Interviewer: A phenylalanine sits beside a methionine in a loop on our target, a TfoX/Sxy family protein from Planctomycetia. We start from a 93-residue minibinder.

The target sequence: MASPFVKYLLDMLSDLGDVRSRAMFGGYGIYHEGVMIGLIASGVFYLKVDDENRAAFEAEGSKPFTYRRKGKTKAVAMSYWEVPVDVLENREDLYQWARDAHAAAVRSKSKNRKRK

The starting binder: MSREEIEREIEFLEQELSETESAIDVYEEYMKGQVREAKGITREISEEELFDFVEENRNDDPQLFKNFLEYLRALRRARYLRKILRELRARLQ

A model of the two together, with the target as the first chain:
Amino acid sequence: MASPFVKYLLDMLSDLGDVRSRAMFGGYGIYHEGVMIGLIASGVFYLKVDDENRAAFEAEGSKPFTYRRKGKTKAVAMSYWEVPVDVLENREDLYQWARDAHAAAVRSKSKNRKRK
Amino acid sequence: MSREEIEREIEFLEQELSETESAIDVYEEYMKGQVREAKGITREISEEELFDFVEENRNDDPQLFKNFLEYLRALRRARYLRKILRELRARLQ
């Protein structure tokens, strides 16, 4: 049932080991070692970003995933940024960017120590 | 169920729970960020404040309501997984 794009991404990321996808908000969340490292929305792949890896995305002109409520002018940016096409098409680059996103996701989890 | 089977099931469910908790964090970033932006505040948003916001905007933003239902399902799933894990761990005593 996964889209061809999801199948492509899981294959490209396979060198990480333990990469899984799950449906989320009409797209997919991408998980490595129990944490979400990225998401797919409207056929675009985004990776987790924090202060440590943001510069790489900015250097490529990537933008965060944003959402705007109907009828509103302001958009809310998420901490997930679009992966550049050149990175998405290069297995070695994608591996490194995903490793950095995993580190960002782990740091974020440490700050959000909530249990429900 | 043998001890080894119980231990394997615990490991599987712990990964399921971890992924569910990670998804909940993302849902909260997305949804509570909408509340903060709309109200111009930076403090933490309670579940009740989120619910009230979703209800206030239900007719104008039906996608927000659908996303909220998905968030509630994830919260319920995490609670269920925690319950099952407690029961399985108790069987290993």

How does the binder meet that loop?

Designer: Its first helix lies across the site, with Y27 against the target's M24 and F25. Every structure and outcome here is a computer prediction, with no laboratory measurement behind it. Each round makes its swaps in the binder and is compared with the running best.

Interviewer: We begin with S22Y and A23L. S22 rests on the target's V35 and hydrogen-bonds to the M36 backbone, while A23 grazes the target's M24 and Y31.

Designer: Predicted binding is reduced. The binder shifts, putting Y22 against the target's M24, L39, F65 and Y67, and L23 against M36. The original fit may lack room for the added bulk.

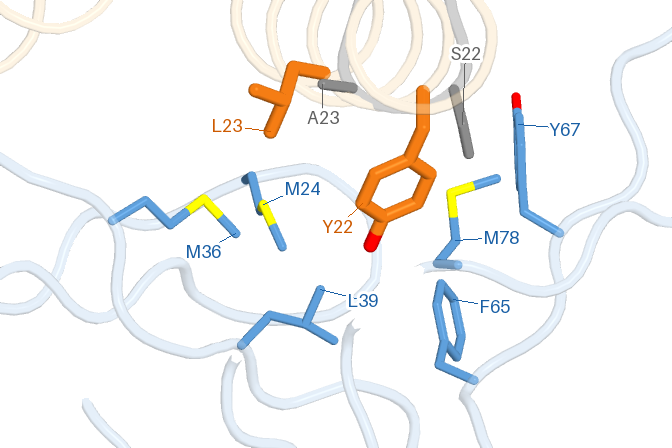
S22Y and A23L near the target's M24, M36 and Y67, the old binder overlaid on the new pose, with old side chains gray, new ones orange and target residues blue. Only one of the repeated predictions is pictured each time, with dashes for its possible hydrogen bonds; some don't hold up in repeat predictions, and the text doesn't count them.

Interviewer: What about S22P with E29S? E29 lies against the target's M78 and hydrogen-bonds to the side chain and backbone of S79.

Designer: This is expected to be a much weaker binder, and no reliable placement emerges. Proline may disrupt the helix, and serine may be too short to reach S79.

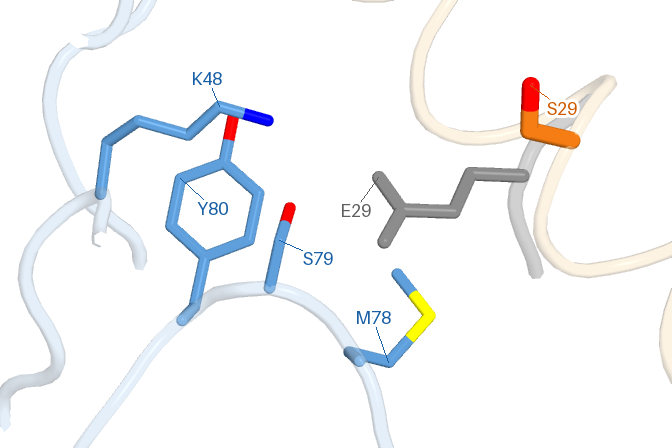
E29S overlaid on the earlier pose, with the target's K48, M78, S79 and Y80.

Interviewer: Next come Y27R and E37D. Y27 covers the target's M24 and F25, and E37 lies along its K74 and V76.

Designer: Predicted binding is sharply reduced, with no convincing arrangement of the complex. A charge against that greasy loop is a plausible cause, though the shorter acid could also contribute.

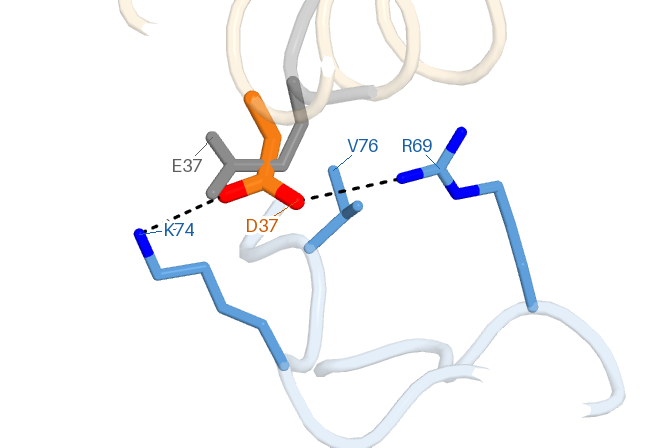
E37D with the target's R69, K74 and V76.

Interviewer: And Q15L, where the glutamine hydrogen-bonds to the target's D18?

Designer: It is expected to be a stronger binder and becomes the running best. L15 only brushes the target's R20, E33 and G34. The binder's E16 loses its salt bridges to the target's R20 and R22, while the binder's R77 no longer sits near R22's like charge. That relief may help, but the contacts don't clearly explain the gain.

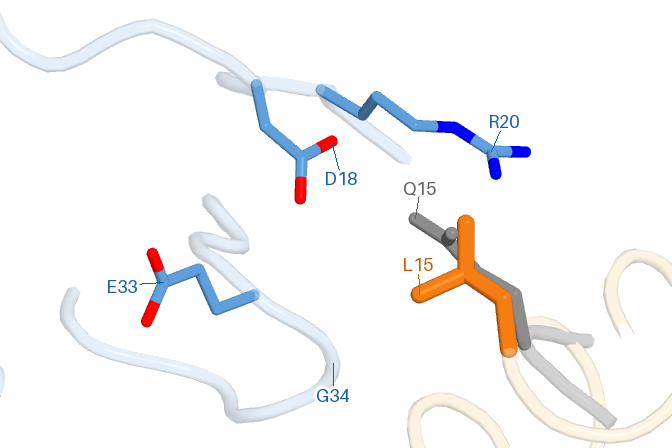
Q15L with the target's D18, R20, E33 and G34.

Interviewer: E44D changes a loop residue with no lasting target contact in the running best. What happens?

Designer: Predicted binding is essentially unchanged, so E44 stays. Aspartate keeps the charge and finds no regular partner either.

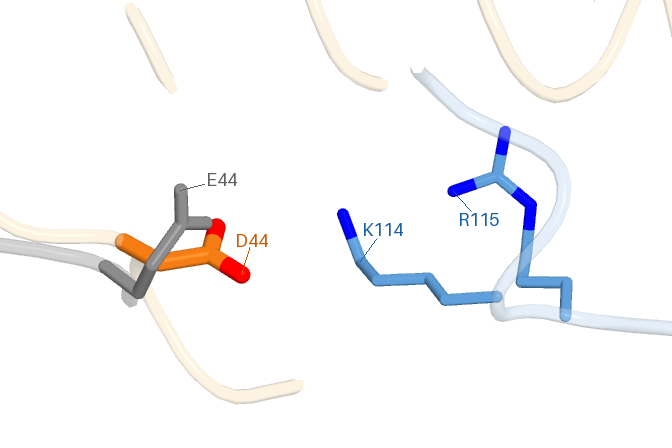
E44D with the target's K114 and R115.

Interviewer: How does Y27D fare, replacing the ring on the target's M24 and F25?

Designer: Predicted binding is greatly reduced, and the binder has no dependable position. A short, charged side chain probably cannot cover those nonpolar residues and is costly to bury.

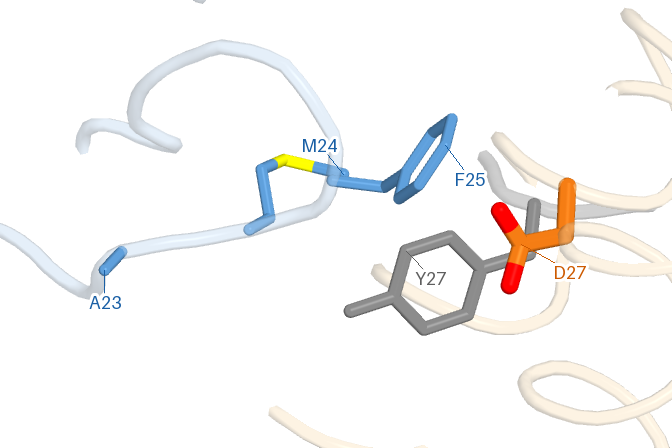
Y27D with the target's A23, M24 and F25.

Interviewer: Now E19I with V26T. E19 forms salt bridges with the target's R20 and R22 and lies against R22, Y31 and G34. V26 nestles among the target's M24, M36 and Y80.

Designer: Predicted binding is improved, and both swaps carry forward. I19 gives up the salt bridges but keeps the packing and a backbone hydrogen bond to G34. T26, about valine's size, keeps its neighbours and adds a hydrogen bond to Y80. The binder's E16 regains the target's R22, E29 pairs with the target's K48, and S22 meets Y31. Either swap, or both, could be responsible.

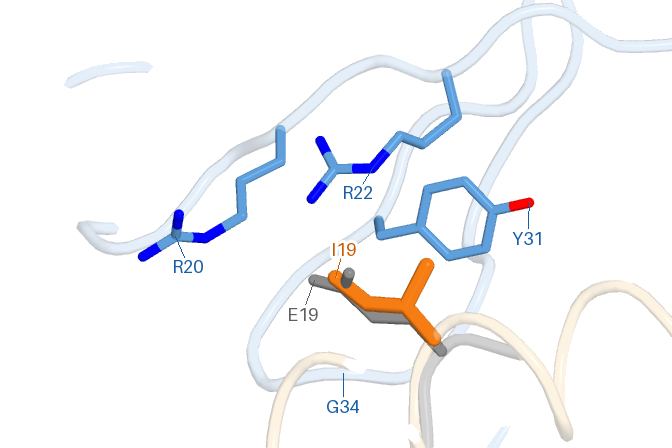
E19I with the target's R20, R22, Y31 and G34.

Interviewer: Then E16V and F53Y? E16 has that salt bridge to the target's R22, and F53, on the second helix, leans on the target's R69.

Designer: Together they are expected to make a far weaker binder. V16 loses hold of the target, and Y53 scarcely reaches R69. The binder's I19 also leaves R22, and its N57 loses a hydrogen bond to R69. Loosening the grip on both arginines likely explains it.

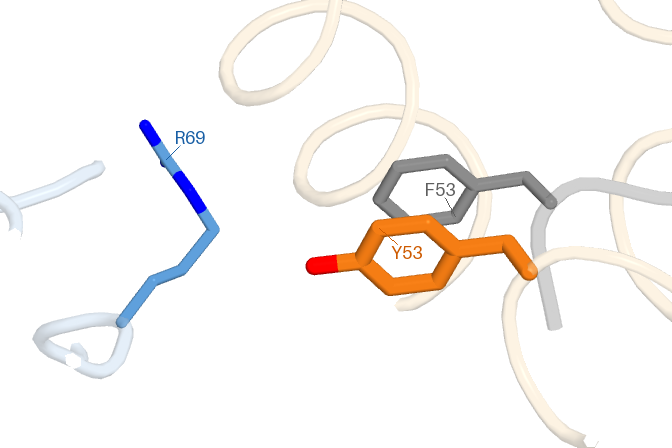
F53Y with the target's R69.

Interviewer: What does N59E do, at a second-helix position with no regular target contact?

Designer: It leaves predicted binding about the same and is not kept. The binder's L15 slips off the target's R20, and E59 finds no partner, so its charge presumably matters little.

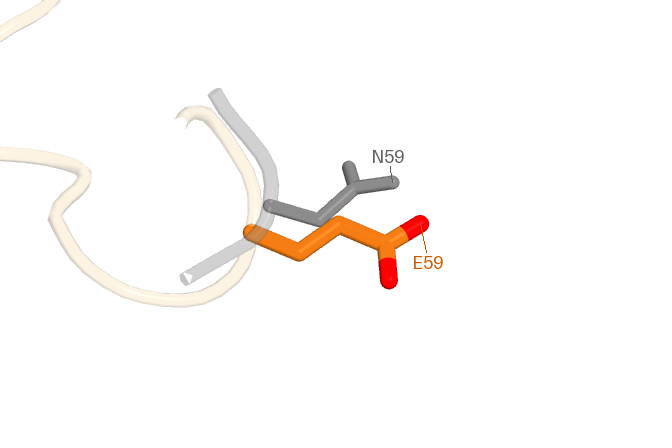
N59E, with no target residue close enough to draw.

Interviewer: Suppose Y27L puts leucine where tyrosine meets the target's M24 and F25.

Designer: Then predicted binding is reduced. L27 still touches both, and the binder's E70 gains contact with M24. Nonpolar character seems to preserve the arrangement, but a broad ring probably covers the loop better.

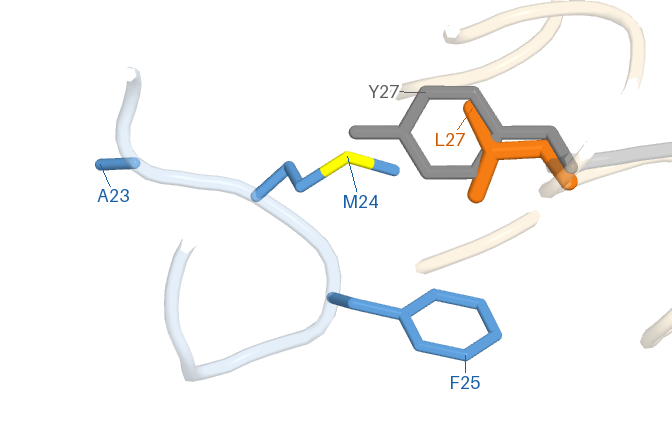
Y27L with the target's A23, M24 and F25.

Interviewer: This round pairs D61K with E70V. D61 hydrogen-bonds to the target's Y67, and E70 to the backbone of its F25.

Designer: The variant is expected to be a much weaker binder. It sits differently, and neither new residue holds on to the target. Both swaps remove a hydrogen-bond acceptor, so the cost could come from either.

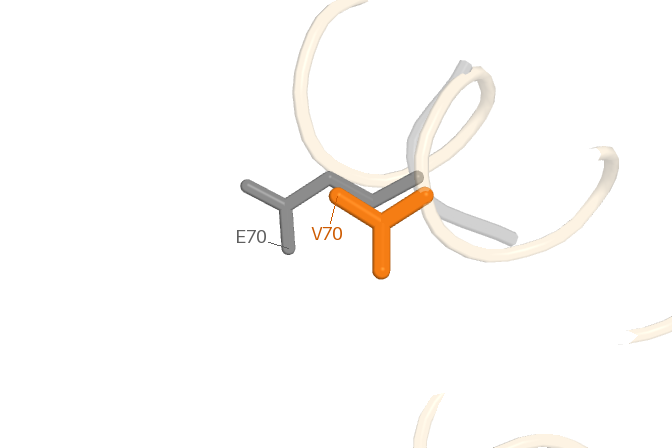
E70V, with the old binder overlaid on the new pose and no target residue close enough to draw.

Interviewer: What about D25Y? That aspartate only skims the target's N112.

Designer: Predicted binding is heavily reduced. The binder relocates, with Y25 hydrogen-bonding to the target's R68 and lying against R68 and K70. The ring may not fit the original arrangement, though the old contact says little about why.

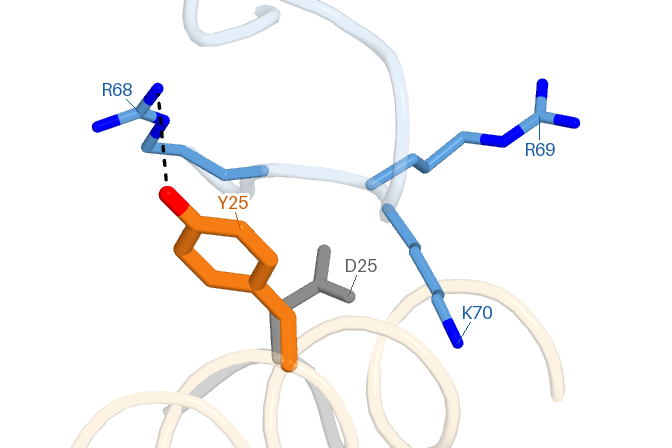
D25Y with the target's R68, R69 and K70, the old binder overlaid on the new pose.

Interviewer: And Q34L, where glutamine rests against the target's Y67 and R69?

Designer: With leucine, it is expected to be a stronger binder, making it the running best. L34 keeps both neighbours, and the binder's Y30 gains a backbone hydrogen bond to Y67. An aromatic ring and the stem of an arginine probably suit a nonpolar partner.

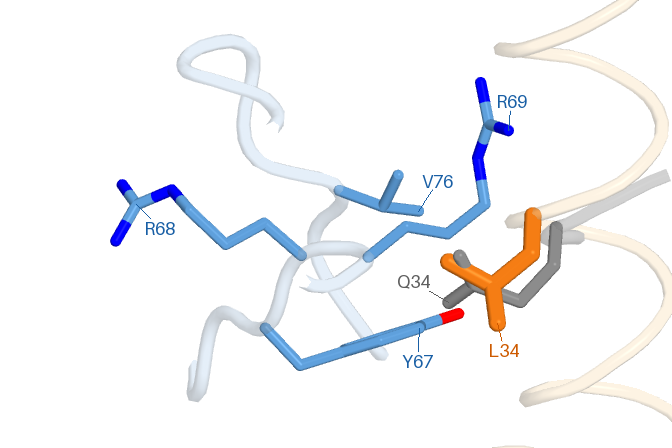
Q34L with the target's Y67, R68, R69 and V76.

Interviewer: Next are L15M and E37R. L15 lightly touches the target's D18, R20, E33 and G34, and E37 lies along its K74 and V76.

Designer: Predicted binding is greatly reduced, despite added contacts. M15 settles against R20 and E33, while R37 keeps its neighbours and hydrogen-bonds to the target's A75 backbone. However, the binder's T26 leaves the target's F25, and Y30 loses its bond to Y67. A positive charge beside K74 may be the trouble, though this pair doesn't isolate it.

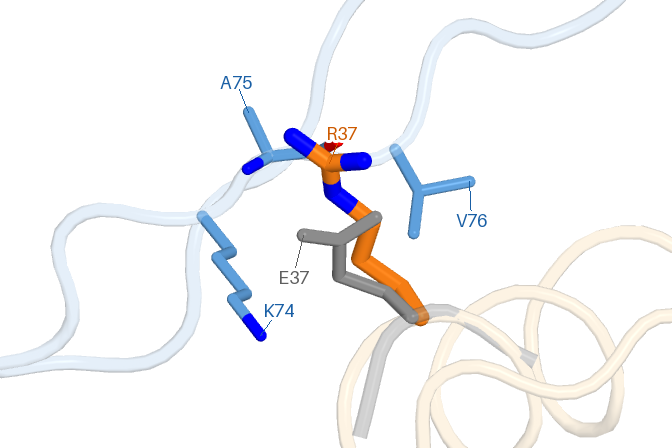
E37R with the target's K74, A75 and V76.

Interviewer: How about Y27L with D60S? Y27 covers the target's M24 and F25, while D60 just reaches its K70.

Designer: The result is expected to be a weaker binder. Both replacements keep those contacts, but the binder's E70 loses its hydrogen bond to F25. Y27L alone also reduced predicted binding, so it may account for this.

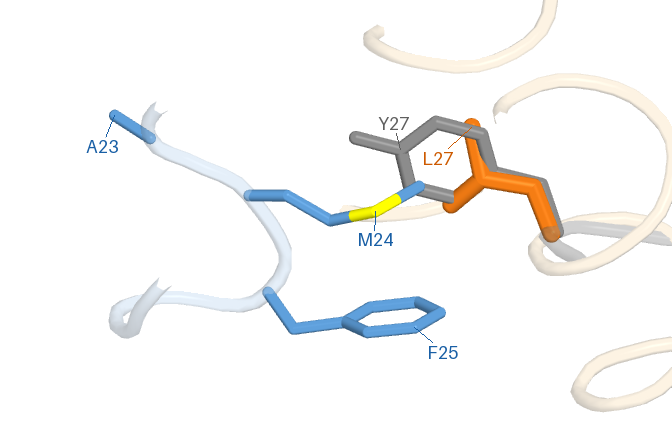
Y27L with the target's A23, M24 and F25.

Interviewer: Consider E29A with Y30P. E29 engages the target's K48, M78 and S79. Y30 lies among the target's F25, Y67 and M78, with that backbone bond to Y67.

Designer: Predicted binding is severely reduced. The binder docks another way, with neither new residue in lasting contact. Alanine removes the charge, and proline removes the ring and probably bends the helix. Their shares can't be separated.

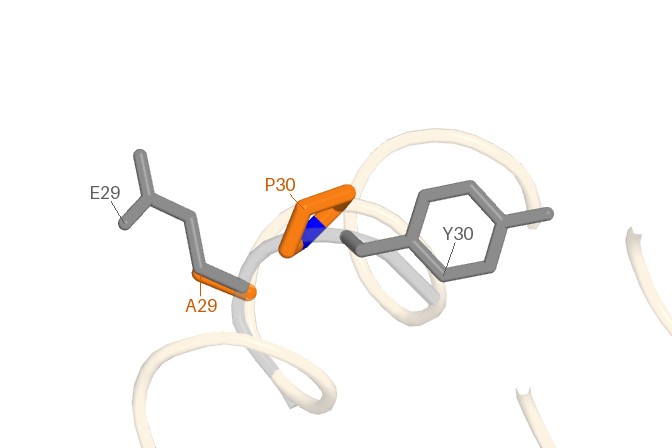
E29A and Y30P, with the old binder overlaid on the new pose and no target residue close enough to draw.

Interviewer: What does E37K do alone, replacing the glutamate along the target's K74 and V76?

Designer: It is expected to be a far weaker binder. K37 keeps no stable contact, the binder's S22 leaves the target's Y31, and Y30 loses its bond to Y67. Repulsion from K74 would fit both this and the arginine result.

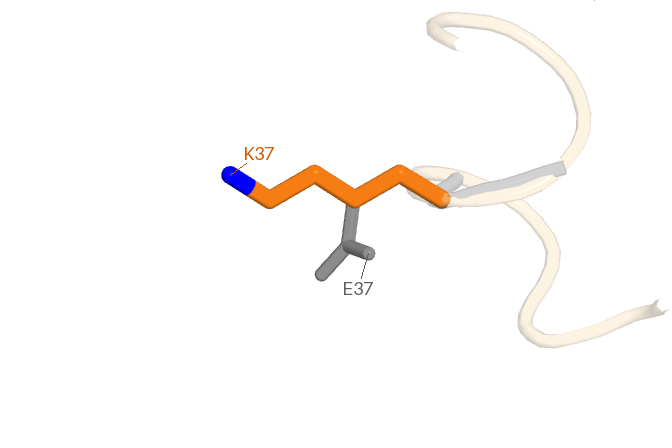
E37K, with the old binder overlaid on the new pose and no target residue close enough to draw.

Interviewer: And E29H? The glutamate pairs with the target's K48, rests on M78 and hydrogen-bonds to S79.

Designer: Predicted binding is strongly reduced. H29 maintains none of that, and the binder's S18 and T26 lose their hydrogen bonds to the target's K109 and Y80, respectively. Histidine probably lacks the charge and shape to anchor this stretch.

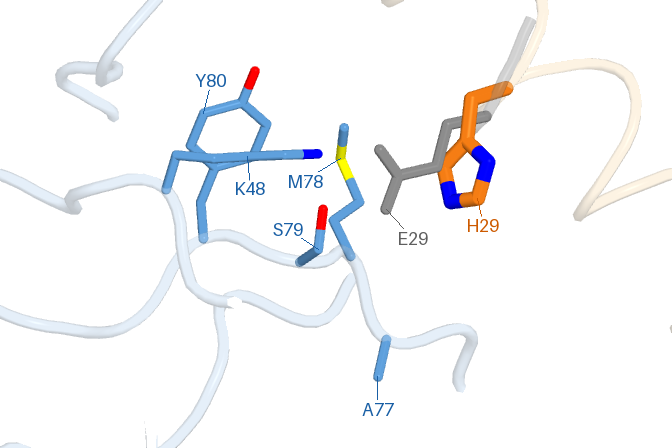
E29H with the target's K48, M78, S79 and Y80.

Interviewer: Which design comes out best overall?

Designer: The one carrying Q15L, E19I, V26T and Q34L. It is expected to be a much stronger binder than the start, and its interface is predicted with confidence.

Its sequence: MSREEIEREIEFLELELSITESAIDTYEEYMKGLVREAKGITREISEEELFDFVEENRNDDPQLFKNFLEYLRALRRARYLRKILRELRARLQ

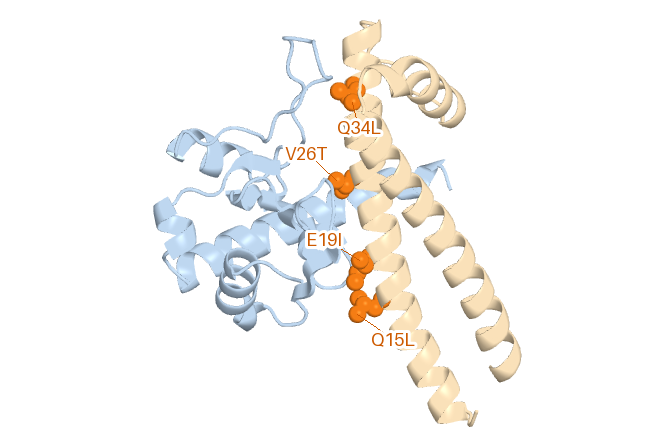
The final complex, target pale blue and binder pale orange, with side chains that differ from the start as orange spheres.

Interviewer: So what does this target want from a binder?

Designer: The predictions favor one helix carrying most of the interface. It offers tyrosines at binder position 27, over the target's M24 and F25, and at 30, among F25, Y67 and M78. Glutamates at 16, 29 and 37 face the target's R22, K48 and K74, with the clearest evidence for 29 and 37. Leucine is favored at 34, against the target's Y67 and R69, and less explicably at 15. Isoleucine at 19 and threonine at 26 are supported as a pair.

Small serines at binder positions 18 and 22 bond to the target's backbone. From the other helices, F53 meets the target's R69, while N67 and E70 meet its F25.

The predictions argue against charge or a smaller side chain at binder position 27, positive charge at 37, and losing the glutamate at 29. Tyrosine at 25 is also disfavored, as, less certainly, are added bulk at 22 and 23 and proline within the contact helix.